Computed redesign of a minibinder against a Roseibium LprI-family protein

The target was a lysozyme inhibitor LprI family protein from Roseibium, possibly one domain of it. The binder was a 73-residue minibinder. Every structure and every outcome below was computed, not measured, so whether any of these designs binds in reality is unknown.

Target sequence: MFKPQILALFCLSTAWALSAEAQDVRYSDQPLEACLQGATTAIEEQGCIGLASQACQDANDLGGTTVGMVACGGKEAEFWDRKLNEIYGSLVKKAEANDREMKEIGATVPLILPALRDMQRAWITYRDRTCDYEYSQWGGGTGGGPASVACQSRMTALQYIYLKHSWPFDN
Starting binder sequence: NLDPDDLLYTSPVFPPKDFYDPDNDREVEASKVYDVEDGEYYYAYEDENGNTYIYDEDGNLQLEFDGPLEHSV

The two are predicted to dock like this:
Amino acid sequence: MFKPQILALFCLSTAWALSAEAQDVRYSDQPLEACLQGATTAIEEQGCIGLASQACQDANDLGGTTVGMVACGGKEAEFWDRKLNEIYGSLVKKAEANDREMKEIGATVPLILPALRDMQRAWITYRDRTCDYEYSQWGGGTGGGPASVACQSRMTALQYIYLKHSWPFDN
Amino acid sequence: NLDPDDLLYTSPVFPPKDFYDPDNDREVEASKVYDVEDGEYYYAYEDENGNTYIYDEDGNLQLEFDGPLEHSV
Repeated sequence: MFKPQILALFCLSTAWALSAEAQDVRYSDQPLEACLQGATTAIEEQGCIGLASQACQDANDLGGTTVGMVACGGKEAEFWDRKLNEIYGSLVKKAEANDREMKEIGATVPLILPALRDMQRAWITYRDRTCDYEYSQWGGGTGGGPASVACQSRMTALQYIYLKHSWPFDN
Repeated sequence: NLDPDDLLYTSPVFPPKDFYDPDNDREVEASKVYDVEDGEYYYAYEDENGNTYIYDEDGNLQLEFDGPLEHSV
């Protein structure tokens, strides 16, 4: 049985490291924005991952510590999460419009919107379990926090890049 | 008006929000969610019975419904 309370508890459980270790750092999205502006392929976009976190670590005295790495990495992960939400919201609107048009003309074709939603729901679970697995590999060591946040950043960025290039009907 | 199908759990890197909900007389620790329709952030709490409550940033209840907010993005 997959009670929603269990799922919500997993979300709250993963917040333990983020809430307890959050720090104020000098952080900017600019390294990511500049890198993405110059990138034209998915491979080039993947090369942007980690740039804002690294710049943040370089700009702060505590950047070489576990706490600083988590704080800086968290800020970059927030950037990728915003990008993902924006592109996913755009795709939802496109899928809704497409499915409505097919229904109006009497087409009996697979619906895009349910498939998009089901895929992203599965991806959220996969991301979080993957990052919990990578965290667990540290056996309670201090590298676990940075590894978990880096995992969240990487997984989210890769999903953003996938979704950005996934809609087949645009130029 | 919020629609549960449009609400997305955000990454756990976003800290949960703690507040008191006077309408339901409870302390809540709610997880950050994104509304794809209006582009704004909200906070989701699931009670012991599996019912879900959606609050705005100020802690005002905006939506409640039976059952979970599924992993919709």

The modelled site lay on target helices and was rich in charge. It offered acids (E78, D81, D128), bases (R117, R121, R127), and less polar ground around A77, Y88, V92 and V149. In the starting model, binder D6 and E70 formed salt bridges with target R117 and R121, and binder E37 paired with target K93. Binder L8 lay against target Y88, and binder Y34 against target N85. The binder loop from S11 to F14 ran along target A77, E78, D81, D128 and Q152. Each design below was built on the template, meaning the best design so far, and was compared with it.

1. The first design carried the replacement H71E in the binder's C-terminal loop. It came out level with the template in the prediction, and the template was kept. H71 had rested against target R121. E71 lost that contact and came only marginally near target Q5, while the whole pose moved. An acid might have been expected to attract R121, but no such pairing appeared, which is consistent with the absence of a gain.

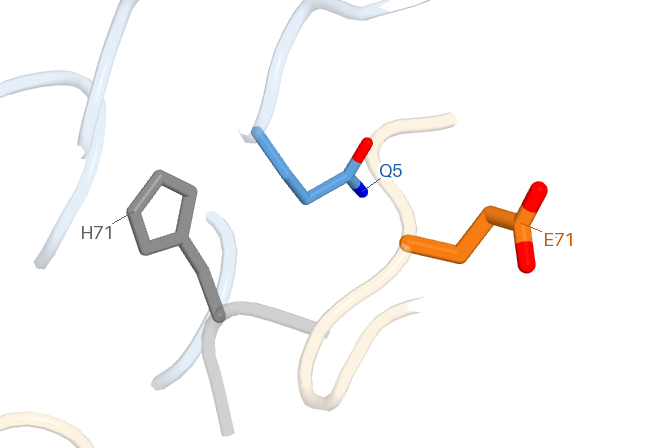
Close-up of H71E, with the old side chain in gray, the new one in orange and target residue Q5 in blue. These views use one predicted model apiece and draw its polar contacts as dashes; the text follows the consensus of the predictions, so the two can differ.

2. The next design carried F14W, in the loop that follows the binder's first strand. It underperformed the template in silico and was not carried forward. F14 had lain against target E78 and D81. With W14 the model gave no reliable placement, so there were no new contacts to compare. Tryptophan is larger than phenylalanine, and the space here may not have suited the extra bulk.

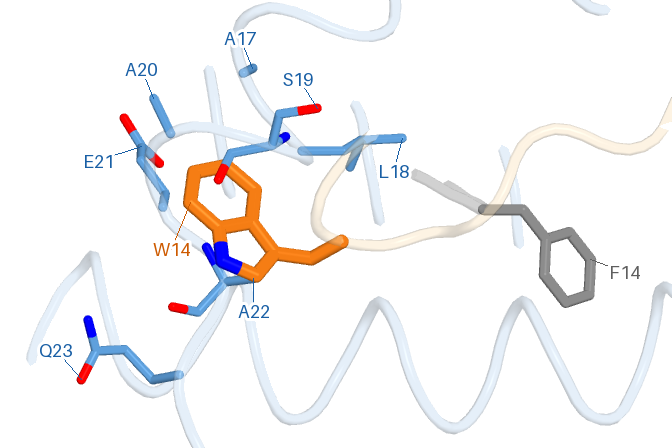
Close-up of F14W, with target residues A17 to Q23 drawn.

3. Two replacements in the same loop, T10H and P12Y, were made together. Computed binding went down sharply, and the template stayed as it was. T10 had only grazed target D81, N85 and R127, whereas P12 had sat against target D128 and Q152. The complex was no longer placed with confidence. A bulky tyrosine in place of a compact proline may have disturbed the loop, but the pair was not separated, so neither replacement can be blamed alone.

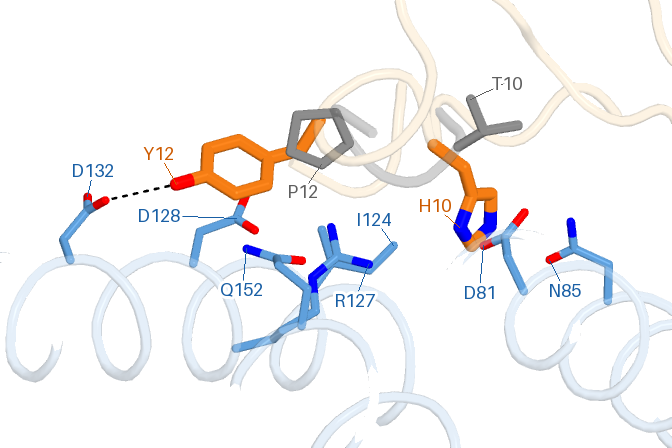
Close-up of T10H and P12Y, with target residues including D81, N85, D128 and Q152 drawn.

4. K32R changed a residue on the binder's third strand. The design came out ahead in the prediction and became the new template. K32 had made no lasting contact with the target, while R32 formed salt bridges with target E78 and D81. The pose also moved: binder V13 reached target V149, F14 reached target A77, and Y41 hydrogen-bonded to target D81. A positive charge that actually engages two acids plausibly helped, though the shift in pose may have contributed as well.

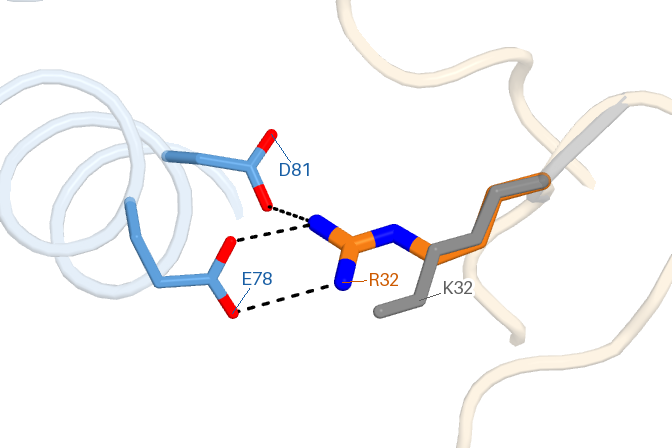
Close-up of K32R, with target residues E78 and D81 drawn.

5. Y41F, on the binder's fourth strand, removed a single hydroxyl group. The design was computed to be neither favorable nor unfavorable, and the template was retained. The hydrogen bond from Y41 to target D81 disappeared, leaving F41 with only slight contact to D81 and N85. Binder P12 and V13 meanwhile gained packing against target W16. That new nonpolar contact may have offset the lost hydrogen bond.

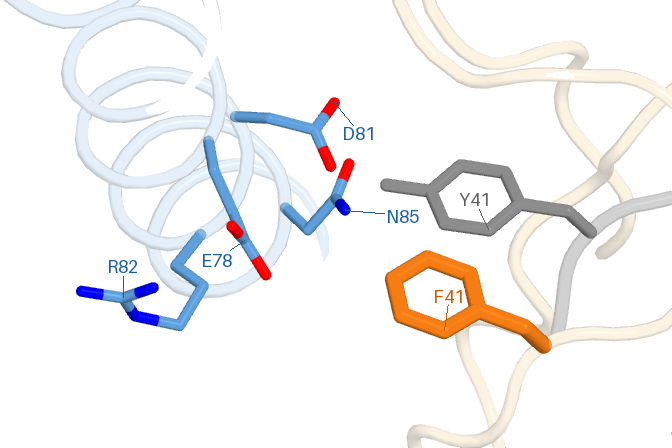
Close-up of Y41F, with target residues E78, D81, R82 and N85 drawn.

6. Y34N replaced an aromatic residue on the third strand with a small polar one. It fell far behind the template in the prediction and was dropped. Y34 had packed against target N85, and with N34 no dependable pose remained. Asparagine lacks the broad aromatic surface of tyrosine, which probably left this contact too weak.

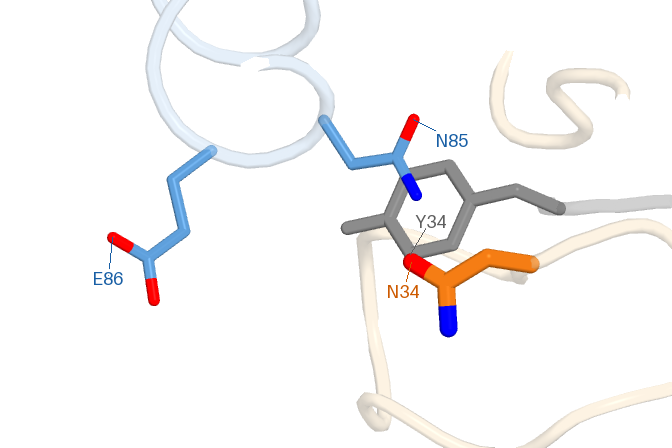
Close-up of Y34N, with target residues N85 and E86 drawn.

7. V13F placed a large aromatic side chain in the binding loop. Computed binding went down by a wide margin, and the template was unchanged. V13 had fitted against target V149 and Q152, but the modelled complex with F13 could not be trusted. The likeliest reason is size, since phenylalanine is much bulkier than valine.

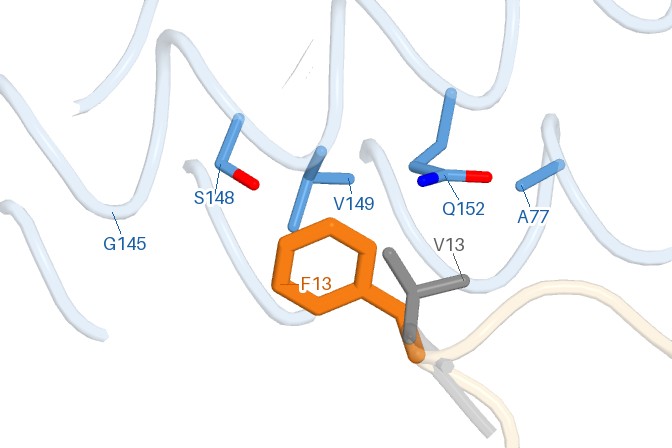
Close-up of V13F, with target residues A77, G145, S148, V149 and Q152 drawn.

8. N1R and H71I were made together, at opposite ends of the binder chain. The design matched the template in silico, and the template was kept. Neither N1 nor R1 held any steady contact with the target. H71 had touched target R121 only lightly, and I71 did not touch the target at all. With so little contact at either position, little change would be expected.

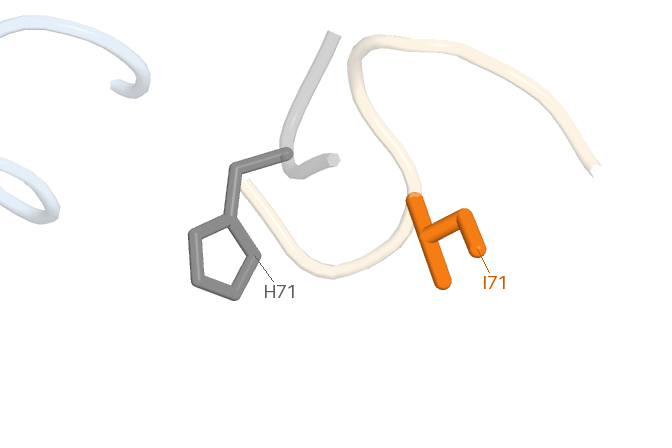
Close-up of H71I, where no target residue is close enough to be drawn.

9. D6E and S11W were introduced as a pair. The design was computed to be strongly unfavorable and was not carried forward. D6 had held a salt bridge with target R117, and S11 a hydrogen bond to target Q152. Neither interaction could be confirmed afterwards, because the pose was unreliable. D6E preserved the charge, while S11W put a very large side chain where a small one had been. Size at position 11 is therefore a reasonable suspicion, but the pairing leaves it unproven.

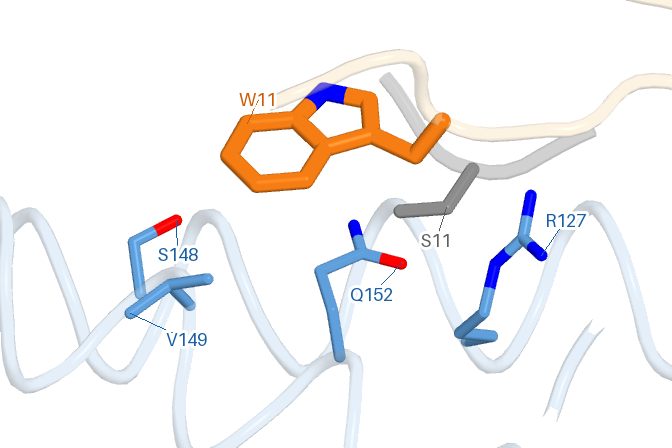
Close-up of S11W, with target residues R127, S148, V149 and Q152 drawn.

10. Y9L and Y20Q replaced two tyrosines, on the binder's first and second strands. This design underperformed the template heavily in silico, and the template stood. Y9 had made only faint contact with target I124 and R127, and Y20 none that lasted. The contacts do not account for so large a drop, and the two replacements were never tested apart.

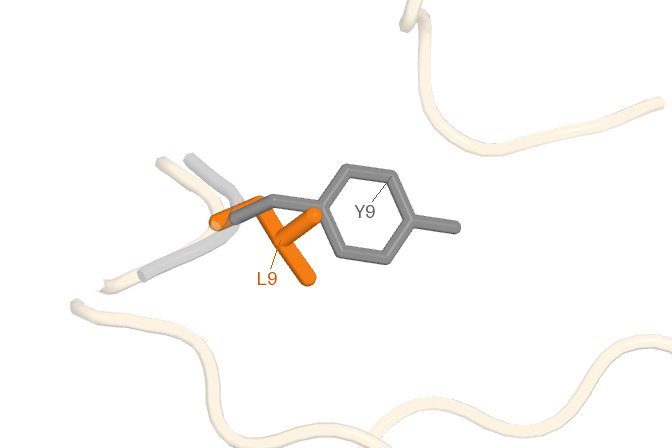
Close-up of Y9L, where no target residue is close enough to be drawn.

11. Y34F returned to position 34 but kept an aromatic ring there. It ranked about even with the template, which was retained. F34 still packed against target N85, as Y34 had. Elsewhere, binder P15 gained contact with target E21, while T10 lost its packing on target D81 and R32 lost its salt bridge with target E78. The ring thus appears to matter more here than the hydroxyl.

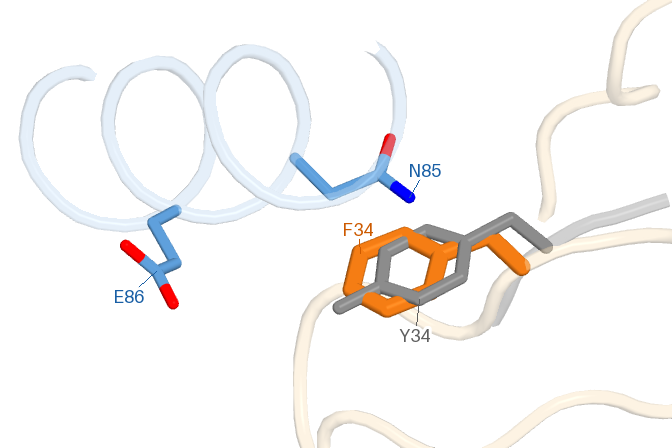
Close-up of Y34F, with target residues N85 and E86 drawn.

12. V13I enlarged the loop valine by a single carbon. The design outperformed the template in silico and took its place. I13 touched the same target residues as V13 had, V149 and Q152. The modest increase in nonpolar surface probably improved the fit without the bulk of a phenylalanine.

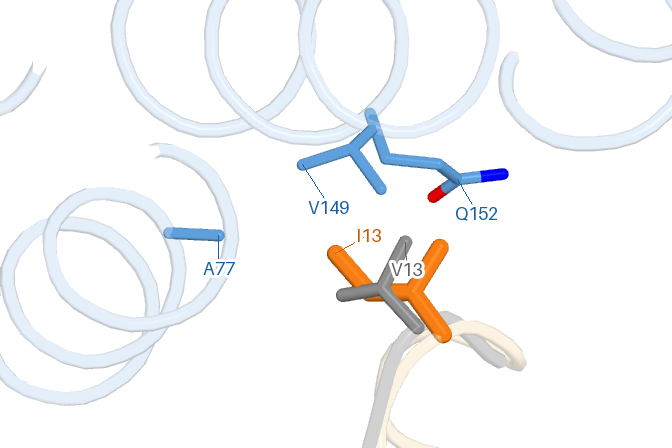
Close-up of V13I, with target residues A77, V149 and Q152 drawn.

13. F14A cut the neighboring aromatic side chain back to a methyl group. Computed binding dropped steeply, and the template remained in use. F14 had covered target A77, E78 and D81, and with A14 the model found no convincing arrangement. Alanine is too small to supply that much contact surface, which likely explains the loss.

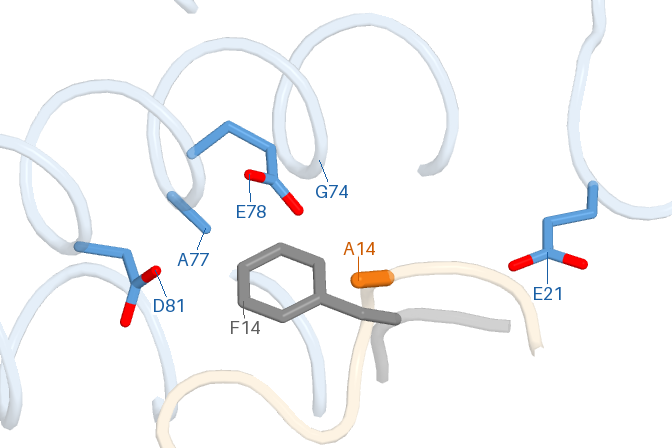
Close-up of F14A, with target residues E21, G74, A77, E78 and D81 drawn.

14. I13N and D25F were combined in one design. It came out far behind in the prediction, and the template was not replaced. I13 had packed against target V149 and Q152, while D25, on the third strand, had no steady contact with the target. No trustworthy pose was obtained. Polar asparagine is a poor match for nonpolar V149, but a share of the loss may belong to D25F.

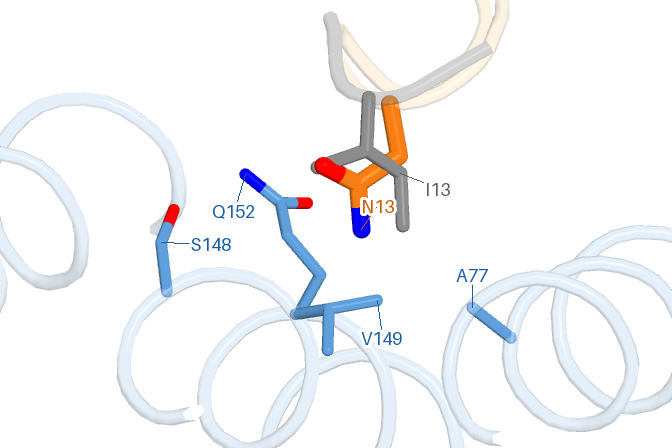
Close-up of I13N, with target residues A77, S148, V149 and Q152 drawn.

15. Y34W and E70D were made together. The pair was computed to be favorable, and the design became the new template. W34 packed against target N85, as Y34 had. D70 stayed only lightly in contact with target R121, now also near I124 and T125. The pose moved, and the backbone of binder L69 gained a hydrogen bond to target R121. The larger aromatic surface of tryptophan may have helped, but the gain cannot be divided between the two replacements.

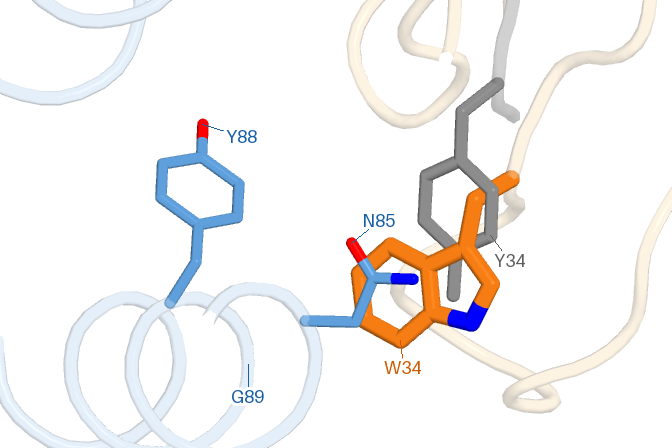
Close-up of Y34W, with target residues N85, Y88 and G89 drawn.

16. T10E put an acid at the start of the binding loop. The design came out ahead in the prediction and replaced the template. T10 had packed against target D81. E10 hydrogen-bonded to target N85 but brought its negative charge close to that of D81, and the pose shifted, costing the hydrogen bond from binder Y41 to D81. The new bond to N85 may have outweighed these costs, although the contacts alone do not settle the matter.

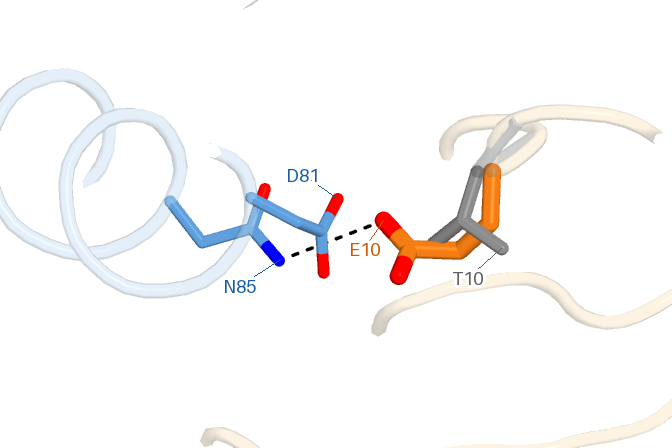
Close-up of T10E, with target residues D81 and N85 drawn.

This last design was the best overall, and was predicted to be far better than the starting binder. It combined T10E, V13I, K32R, Y34W and E70D.

Final binder sequence: NLDPDDLLYESPIFPPKDFYDPDNDREVEASRVWDVEDGEYYYAYEDENGNTYIYDEDGNLQLEFDGPLDHSV

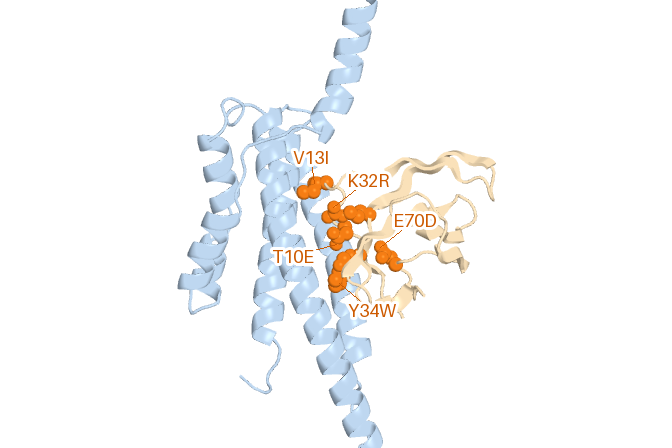
The whole final complex, with the target in pale blue, the binder in pale orange and the side chains that differ from the start shown as orange spheres.

For this target, the predictions favored a binder that matches the charged helices while filling the small nonpolar patches between them. On the binder's third strand, position 32 favored arginine, which reached target E78 and D81 where lysine had not. Position 34 called for an aromatic side chain against target N85: tyrosine and phenylalanine ranked alike, asparagine was far worse, and tryptophan appeared in an improved design, though alongside E70D.

In the loop, position 13 favored a mid-sized nonpolar side chain against target V149 and Q152. Isoleucine beat valine, phenylalanine was far too large, and asparagine fared badly in a paired test. Position 14 favored phenylalanine over target A77, E78 and D81, with both tryptophan and alanine ranking lower. Glutamate at position 10 was favored for its link to N85, despite the nearby acid D81.

Acids at binder positions 6 and 70 faced target R117 and R121 in the final model and are reasonable to keep, though neither was tested alone. Large side chains at positions 11 and 12 are best approached with caution, since both appeared only in paired designs that ranked far lower. Position 71 tolerated change, and so offers little leverage.